User: The target is peptidyl-prolyl cis-trans isomerase-like 3: MSVTLHTDVGDIKIEVFCERTPKTCENFLALCASNYYNGCVFHRNIKGFMVQTGDPTGTGRGGSSIWAKKFEDEYSEYLKHNVRGVVSMANNGPNTNGSQFFITYGKQPHLDMKYTVFGKVIDGLETLDELEKLPVNEKTYRPLNDVHIKDITIHANPFAQ

The starting nanobody, numbered sequentially along its chain: QVQLVETGGGLVQAGGSLRLSCAASGNILNIFIMGWYRQAPGKQRELVAAISIFGYTNYADSVQGRFTISRDNAKNAVYLQMNSLTPEDTAVYFCNAQIKLRDPSGRIYAYWGQGTQVTVSS

Computed backbone of the complex, before any changes:
């Protein structure tokens, strides 16, 4: 299972790890299918660290799961923040997953077993390069000009277009 | 330009029932979550029940088993059936919805109704 984020600065194709993170995958794919993420901004972008999105309010404090409540973490020793392009759920402490997620710009082992890794970028690393170099507010790390997920294509096969 | 209009509040004896309704109108593309919050005098507003666009529900512990939330997506409406009411359920009940507008921004906004009073007498 894979999705393509169609963003203002290019496409990002993500493989979603449904077997090891079944609840997180169900939530993420359902939110994609319902157009929940359409129009979301990348509201927090920290060079060398990660870019965060998935809050349809755009504030960084919003977003809900498909169950209308926070849900549990799904850690795996096989899924770590070990490369550029790891996709992981944002949270506000243990078992507080909603809708927000981030994509790593590099290895971030201090996030392991604290955030649910549920996917990886499989195409569009050049789009991550474009995101990473965007100028941001020095205090909030919000891009000075909003960058949006325009819409999302869901693929039944990671190699489908 | 969204309005949430609550109806169905009032005075009821302990052990009784009420049904609250809330209808959303305006330039709505989707309503992802609808729900009810309540606020008693001197207390903070608290979640009572919420229902997602897929029909999943979430209830406060204090109302679980007594209250039932449902929604009608065609009417952009949410309902709260409240049974076995006690004086502790007395509060102003507010409809809340997370709504995507038809505008090109694609953003979701939280909207609130004006509230409806529920009073449970002993």
């Amino acid at each position: 299972m894979s999705v393509t984020l169609h963003t203002d600065v290019g496409d990002i194709k993500i493989e979603v790890f449904c077997e090891r993170t079944p609840k997180t995958c169900e939530n993420f794919l359902a939110l994609c299918a319902s157009n929940y993420y359409n129009g979301c901004v990348f509201h927090r972008n920290i060079k060398g660290f990660m870019v965060q999105t998935g809050d349809p309010t755009g504030t960084g404090r919003g977003g809900s799961s498909i169950w209308a409540k926070k849900f549990e973490d799904e850690y795996s020793e096989y899924l770590k923040h070990n490369v550029r392009g790891v996709v992981s759920m944002a949270n506000n402490g243990p078992n507080t997953n909603g809708s927000q997620f981030f994509i790593t710009y590099g290895k971030q082992p201090h996030l392991d077993m604290k955030y649910t890794v549920f996917g990886k970028v499989i195409d569009g690393l050049e789009t991550l390069d474009e995101l990473e170099k965007l100028p941001v507010n020095e205090k909030t790390y919000r891009p000075l000009n909003d960058v949006h997920i325009k819409d999302i294509t869901i693929h039944a096969n990671p190699f489908a277009q | 330009q969204v309005q949430l209009v609550e109806t169905g509040g009032g005075l009821v004896q302990a052990g009784g029932s009420l049904r609250l309704s809330c209808a959303a109108s305006g330039n709505i593309l989707n309503i992802f979550i609808m729900g009810w919050y309540r606020q008693a005098p001197g207390k903070q507003r608290e979640l009572v029940a919420a229902i997602s666009i897929f029909g999943y529900t979430n209830y406060a512990d204090s109302v679980q088993g007594r209250f039932t939330i449902s929604r009608d997506n065609a009417k952009n409406a949410v309902y709260l059936q409240m049974n076995s009411l006690t004086p502790e359920d007395t509060a102003v009940y507010f409809c809340n919805a997370q709504i995507k507008l038809r505008d090109p921004s694609g953003r979701i906004y939280a909207y609130w109704g004006q509230g409806t009073q529920v009073t449970v007498s002993s």

All structures and binding changes here are computed predictions, not measurements.

The first mutant combines S52→I and Y56→S in the binder's CDR2. What happens?

Model: S52 hydrogen-bonds to the target's I66 backbone, and Y56 rests against I66 and W67. The pair is predicted to be strongly deleterious, and no reliable pose emerges. Losing either the serine hydroxyl or the aromatic ring could be responsible.

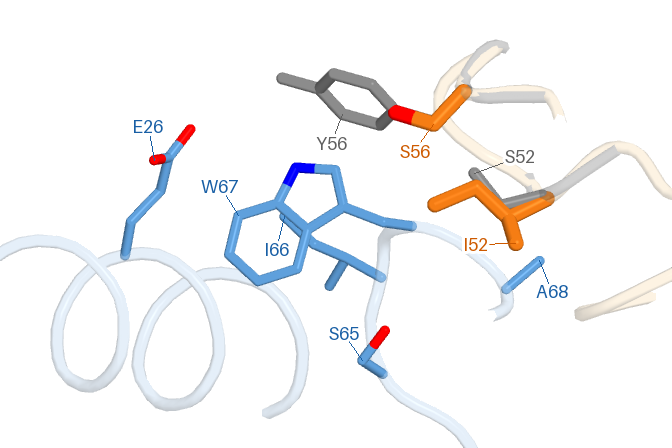
Y56→S and S52→I overlaid on the earlier pose near target E26, I66 and W67, with old side chains gray, new ones orange and target residues blue. The close-ups each come from a single predicted structure, whose polar contacts are dashed; a bond that most other predictions lack is treated as absent in the text.

User: What about T57→I, in the same binder loop?

Model: This threonine only grazes the target's W67. The edit is predicted to be neutral, so the baseline stands. Isoleucine finds no lasting contact, and binder Q98 loses its hydrogen bond to target S64, apparently at little cost.

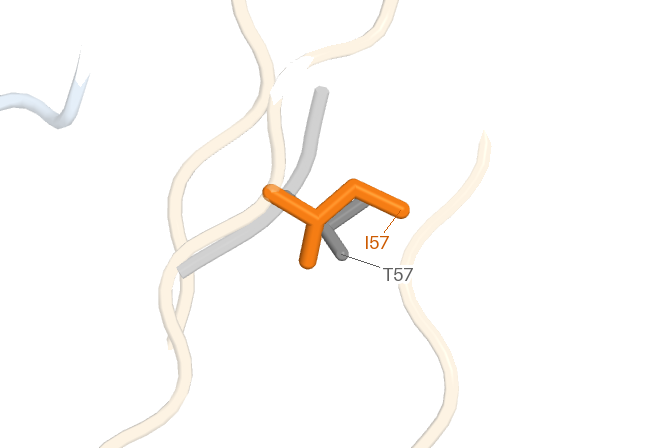
T57→I with the old binder overlaid on the new pose, and no target residue close enough to draw.

User: And I108→L in CDR3?

Model: I108 packs against the target's Y36 and P56, and its backbone hydrogen-bonds to that of P56. The modelled interaction gets much stronger, making this mutant the baseline. Leucine keeps those contacts, while binder K100 gains a hydrogen bond to the Y36 backbone. Moving the side-chain branch farther from the backbone may let the loop settle better.

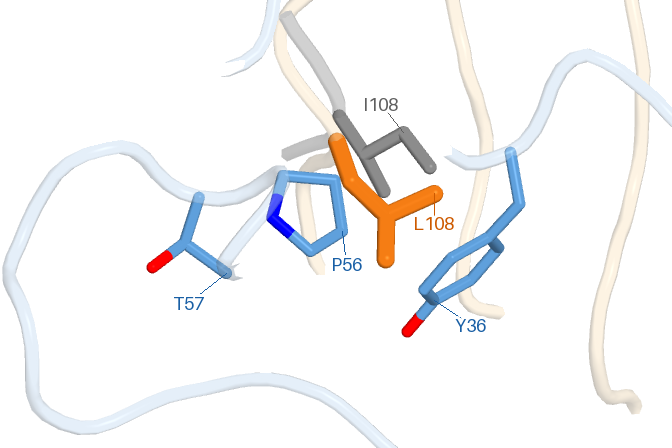
I108→L beside target Y36, P56 and T57.

User: What does F32→Y do in CDR1?

Model: F32 lies against the target's Y36. Tyrosine is expected to enhance affinity, and the edit joins the baseline. It packs on both Y36 and S34 and hydrogen-bonds to the S34 backbone, so the added hydroxyl probably supplies a polar anchor without sacrificing the ring's contact.

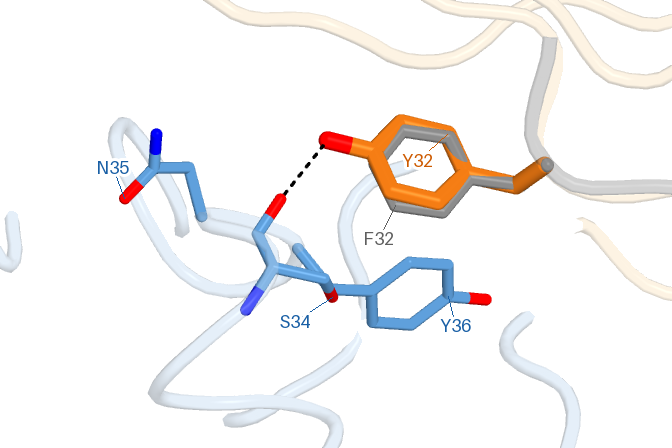
F32→Y beside target S34, N35 and Y36.

User: Suppose I33→F comes with L108→I?

Model: I33 packs on the target's A68, while L108 now covers Y36, P56 and T57. Together the edits make the modelled interaction much weaker. F33 reaches Y36, S64, S65 and I66 as well as A68, but I108 loses T57 and the backbone bond to P56, and binder K100 lets go of Y36. The larger ring may disturb CDR3, though undoing the leucine could account for much of the loss.

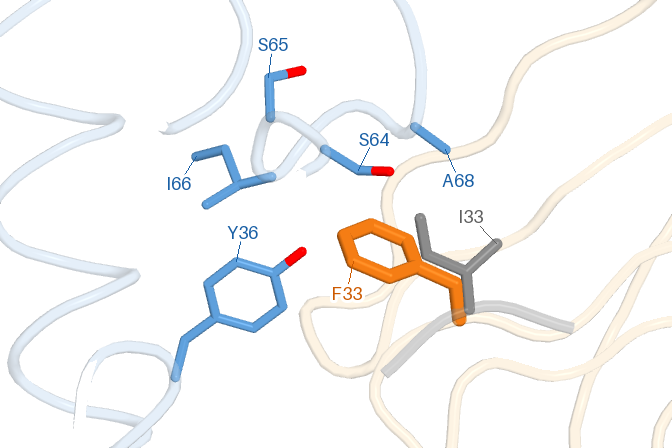
I33→F among target Y36, S64, S65, I66 and A68.

User: How about S52→Y with L108→H?

Model: S52 bonds to the target's I66 backbone, and L108 sits on the patch around P56. A large drop in affinity is expected, with no dependable pose. Tyrosine may be too bulky for the serine's spot, and histidine too polar for the leucine's, but their effects cannot be separated.

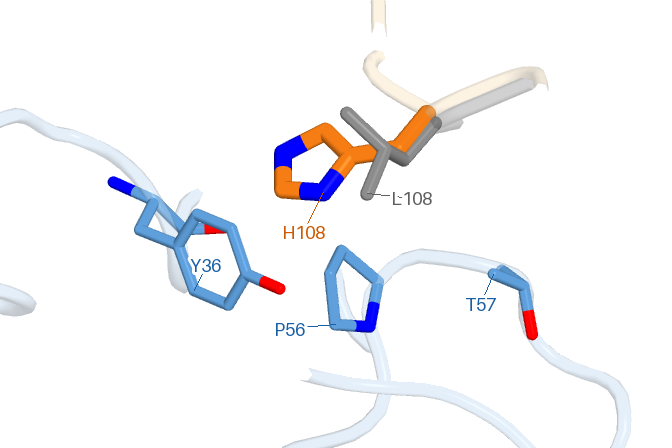
L108→H overlaid on the earlier pose near target Y36, P56 and T57.

User: And N30→I in CDR1 with L108→I?

Model: N30 just brushes the target's S34, while L108 packs on Y36, P56 and T57. This combination is predicted to be deleterious. I30 stays peripheral, and I108 keeps the P56 backbone bond but loses T57. Binder K100 loses its hold on Y36, although Q98 regains its bond to target S64. The reversal at 108 is the likelier cause, given the earlier result for leucine alone.

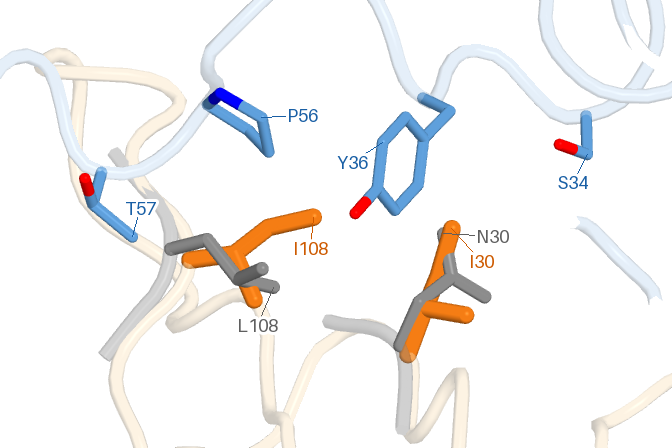
L108→I and N30→I with target S34, Y36, P56 and T57.

User: What about N30→R alone?

Model: N30 has only its faint contact with the target's S34. Affinity is expected to stay about the same, and the baseline keeps asparagine. Arginine merely skims S34 and N35, suggesting that this position lies at the rim of the interface.

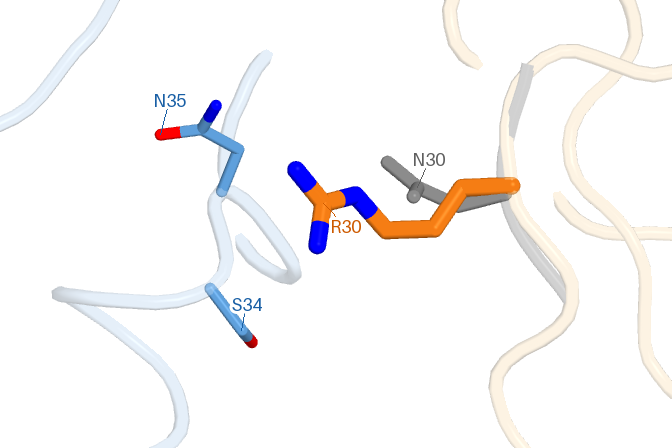
N30→R near target S34 and N35.

User: How does Y56→V fare?

Model: In the baseline, Y56 hydrogen-bonds to the target's E26 and packs on I66 and W67. Valine is predicted to be highly deleterious. Only the W67 contact survives, probably because the short side chain cannot span the surface that the ring covers.

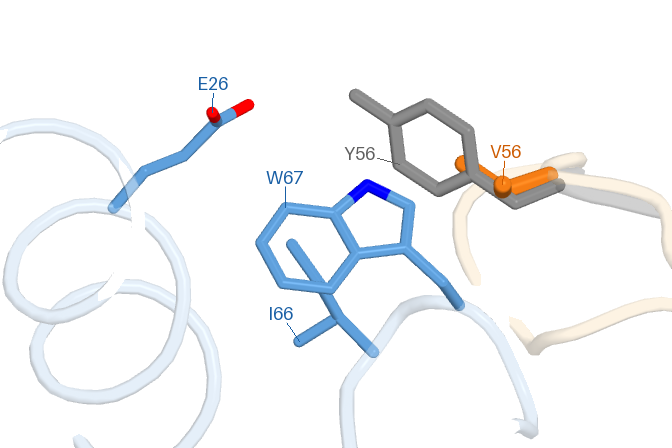
Y56→V with target E26, I66 and W67.

User: What if N30→Q accompanies N58→Y?

Model: N30 grazes the target's S34, whereas N58 in CDR2 hydrogen-bonds to the A68 backbone and packs on K69. The modelled interaction gets weaker. Q30 remains marginal, and Y58 makes only glancing contact with W67 and K69. Losing the amide's backbone bond is a plausible cause, though neither edit is tested alone.

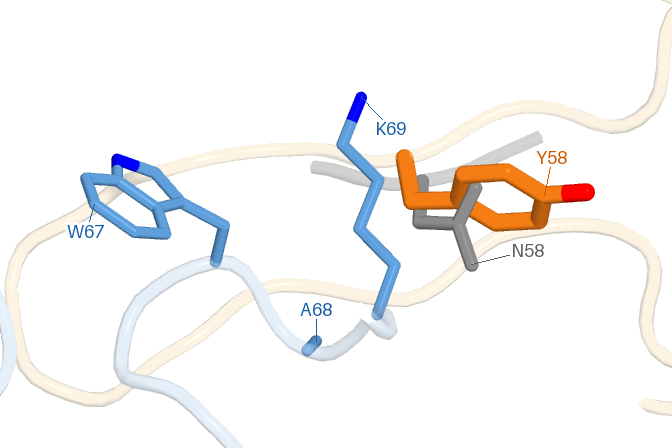
N58→Y near target W67, A68 and K69.

User: And N30→I with Q98→E in CDR3?

Model: Both old residues touch the target lightly, N30 at S34 and Q98 at S64. The pair is predicted to be beneficial, and both edits enter the baseline. I30 has no steady contact, E98 only brushes Y36 and S64, and binder Y32 stops packing on S34. These contacts do not explain the gain, and neither edit can be credited alone.

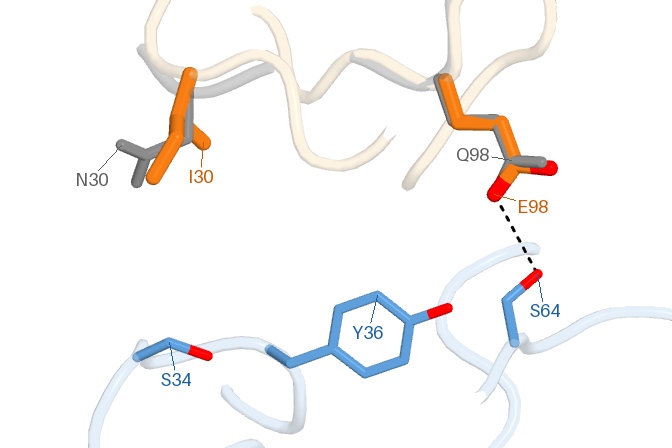
Q98→E and N30→I with target S34, Y36 and S64.

User: What comes of Y32→W with A50→W?

Model: Y32 now hydrogen-bonds to the backbone of target S34 and N35 and packs on Y36, while A50 in CDR2 scarcely reaches A68. This mutant is expected to reduce affinity sharply, and its pose is uncertain. The tyrosine hydroxyl is gone, and either tryptophan may crowd the interface.

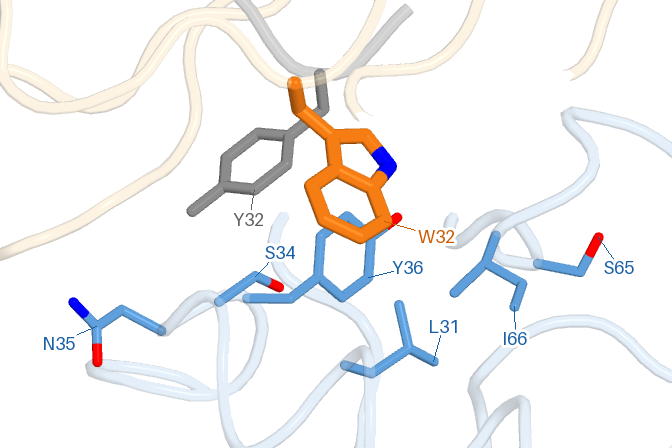
Y32→W near target S34, N35, Y36 and I66.

User: What does S52→I do by itself?

Model: It replaces the serine bonded to the target's I66 backbone. The modelled interaction gets far weaker, with no convincing pose. This edit alone could therefore account for the first mutant's result. Isoleucine adds bulk and lacks a hydroxyl, which suggests that the site needs something small and polar.

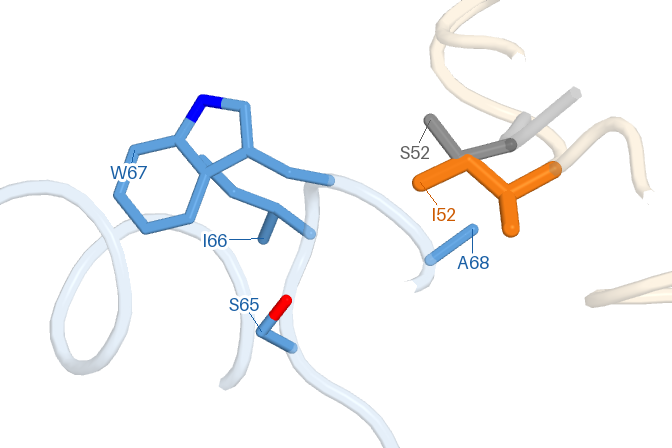
S52→I beside target S65, I66, W67 and A68.

User: And E98→W?

Model: E98 makes only slight contact with the target's Y36 and S64. Tryptophan is predicted to be severely deleterious and leaves no trustworthy pose. Since both glutamine and glutamate fit here, the rigid indole probably lacks room: light contact need not mean spare space.

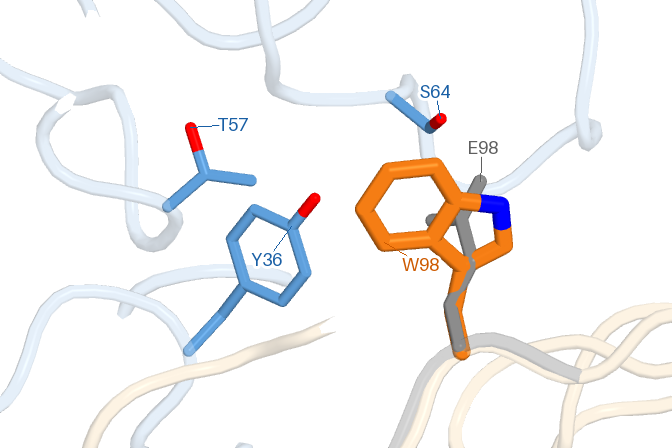
E98→W overlaid on the earlier pose near target Y36, T57 and S64.

User: What about Y56→F?

Model: Y56 bonds to the target's E26 and lies on I66 and W67. The prediction is neutral, so tyrosine stays. Phenylalanine loses the hydrogen bond but keeps the packing. Set beside the valine result, this suggests that the ring matters more than its hydroxyl.

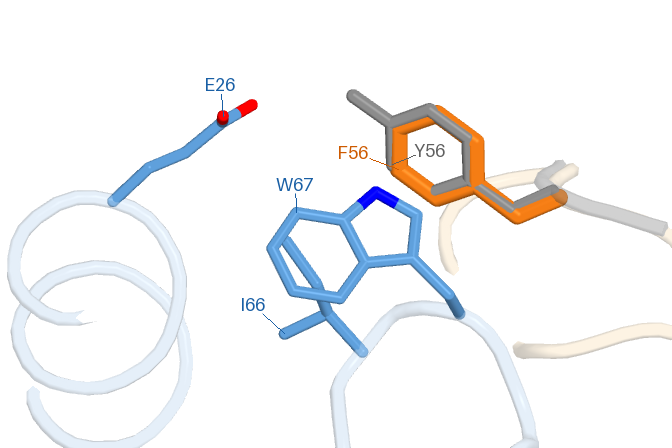
Y56→F with target E26, I66 and W67.

User: And I33→V with K100→R?

Model: I33 packs on the target's A68, while K100 hydrogen-bonds to the backbone of N35, Y36 and N38 and packs on Y36. The pair is expected to reduce affinity. V33 only skims S64 and A68, and R100 keeps the backbone bonds but not the packing. Binder E98 gains a hydrogen bond to target Y36, and binder R107 a salt bridge to D146, but Y56 loses target E26 and L108 loses target T57. Looser packing may outweigh the new polar contacts, with either edit possibly responsible.

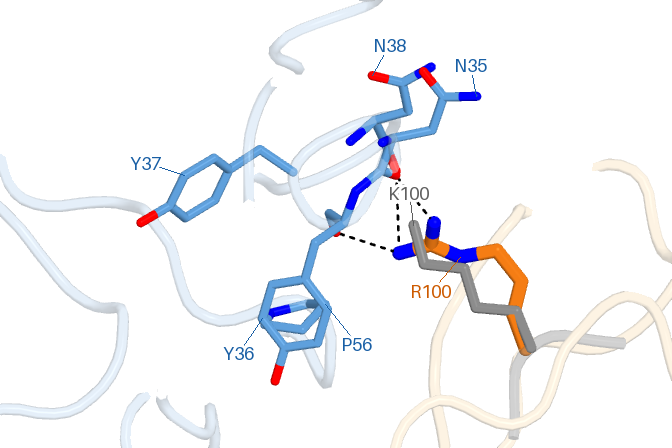
K100→R near target N35, Y36, N38 and P56.

User: Which design is best overall, and what does this target want?

Model: The best carries N30→I, F32→Y, Q98→E and I108→L, and is predicted to bind far more strongly than the start: QVQLVETGGGLVQAGGSLRLSCAASGNILIIYIMGWYRQAPGKQRELVAAISIFGYTNYADSVQGRFTISRDNAKNAVYLQMNSLTPEDTAVYFCNAEIKLRDPSGRLYAYWGQGTQVTVSS

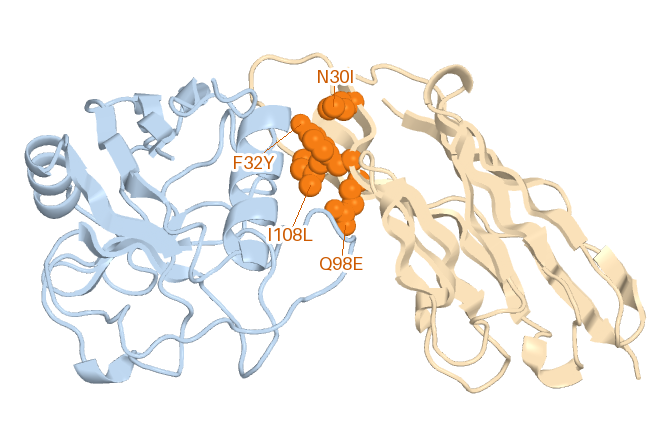
The final complex, with the target pale blue, the binder pale orange and side chains that differ from the start as orange spheres.

The predictions favor a binder that bonds to exposed target backbone and packs closely beside it. Around the target's Y36, that means tyrosine at binder position 32, bonding to S34 and N35, and leucine at 108, covering Y36, P56 and T57. Lysine at 100 bonds to the backbone of N35, Y36 and N38, though it is never changed alone.

Along the target's I66 to K69 loop, the predictions favor a small serine at 52 and an aromatic ring at 56, either tyrosine or phenylalanine. Binder I33 and N58 hold A68, but evidence for them comes only from paired edits. Binder F54 packs on A30, S34 and I66 and is untested. Binder positions 30 and 57 appear tolerant.

The edits to avoid are added bulk at 52, tryptophan at 98, a short side chain at 56, and a return to isoleucine at 108.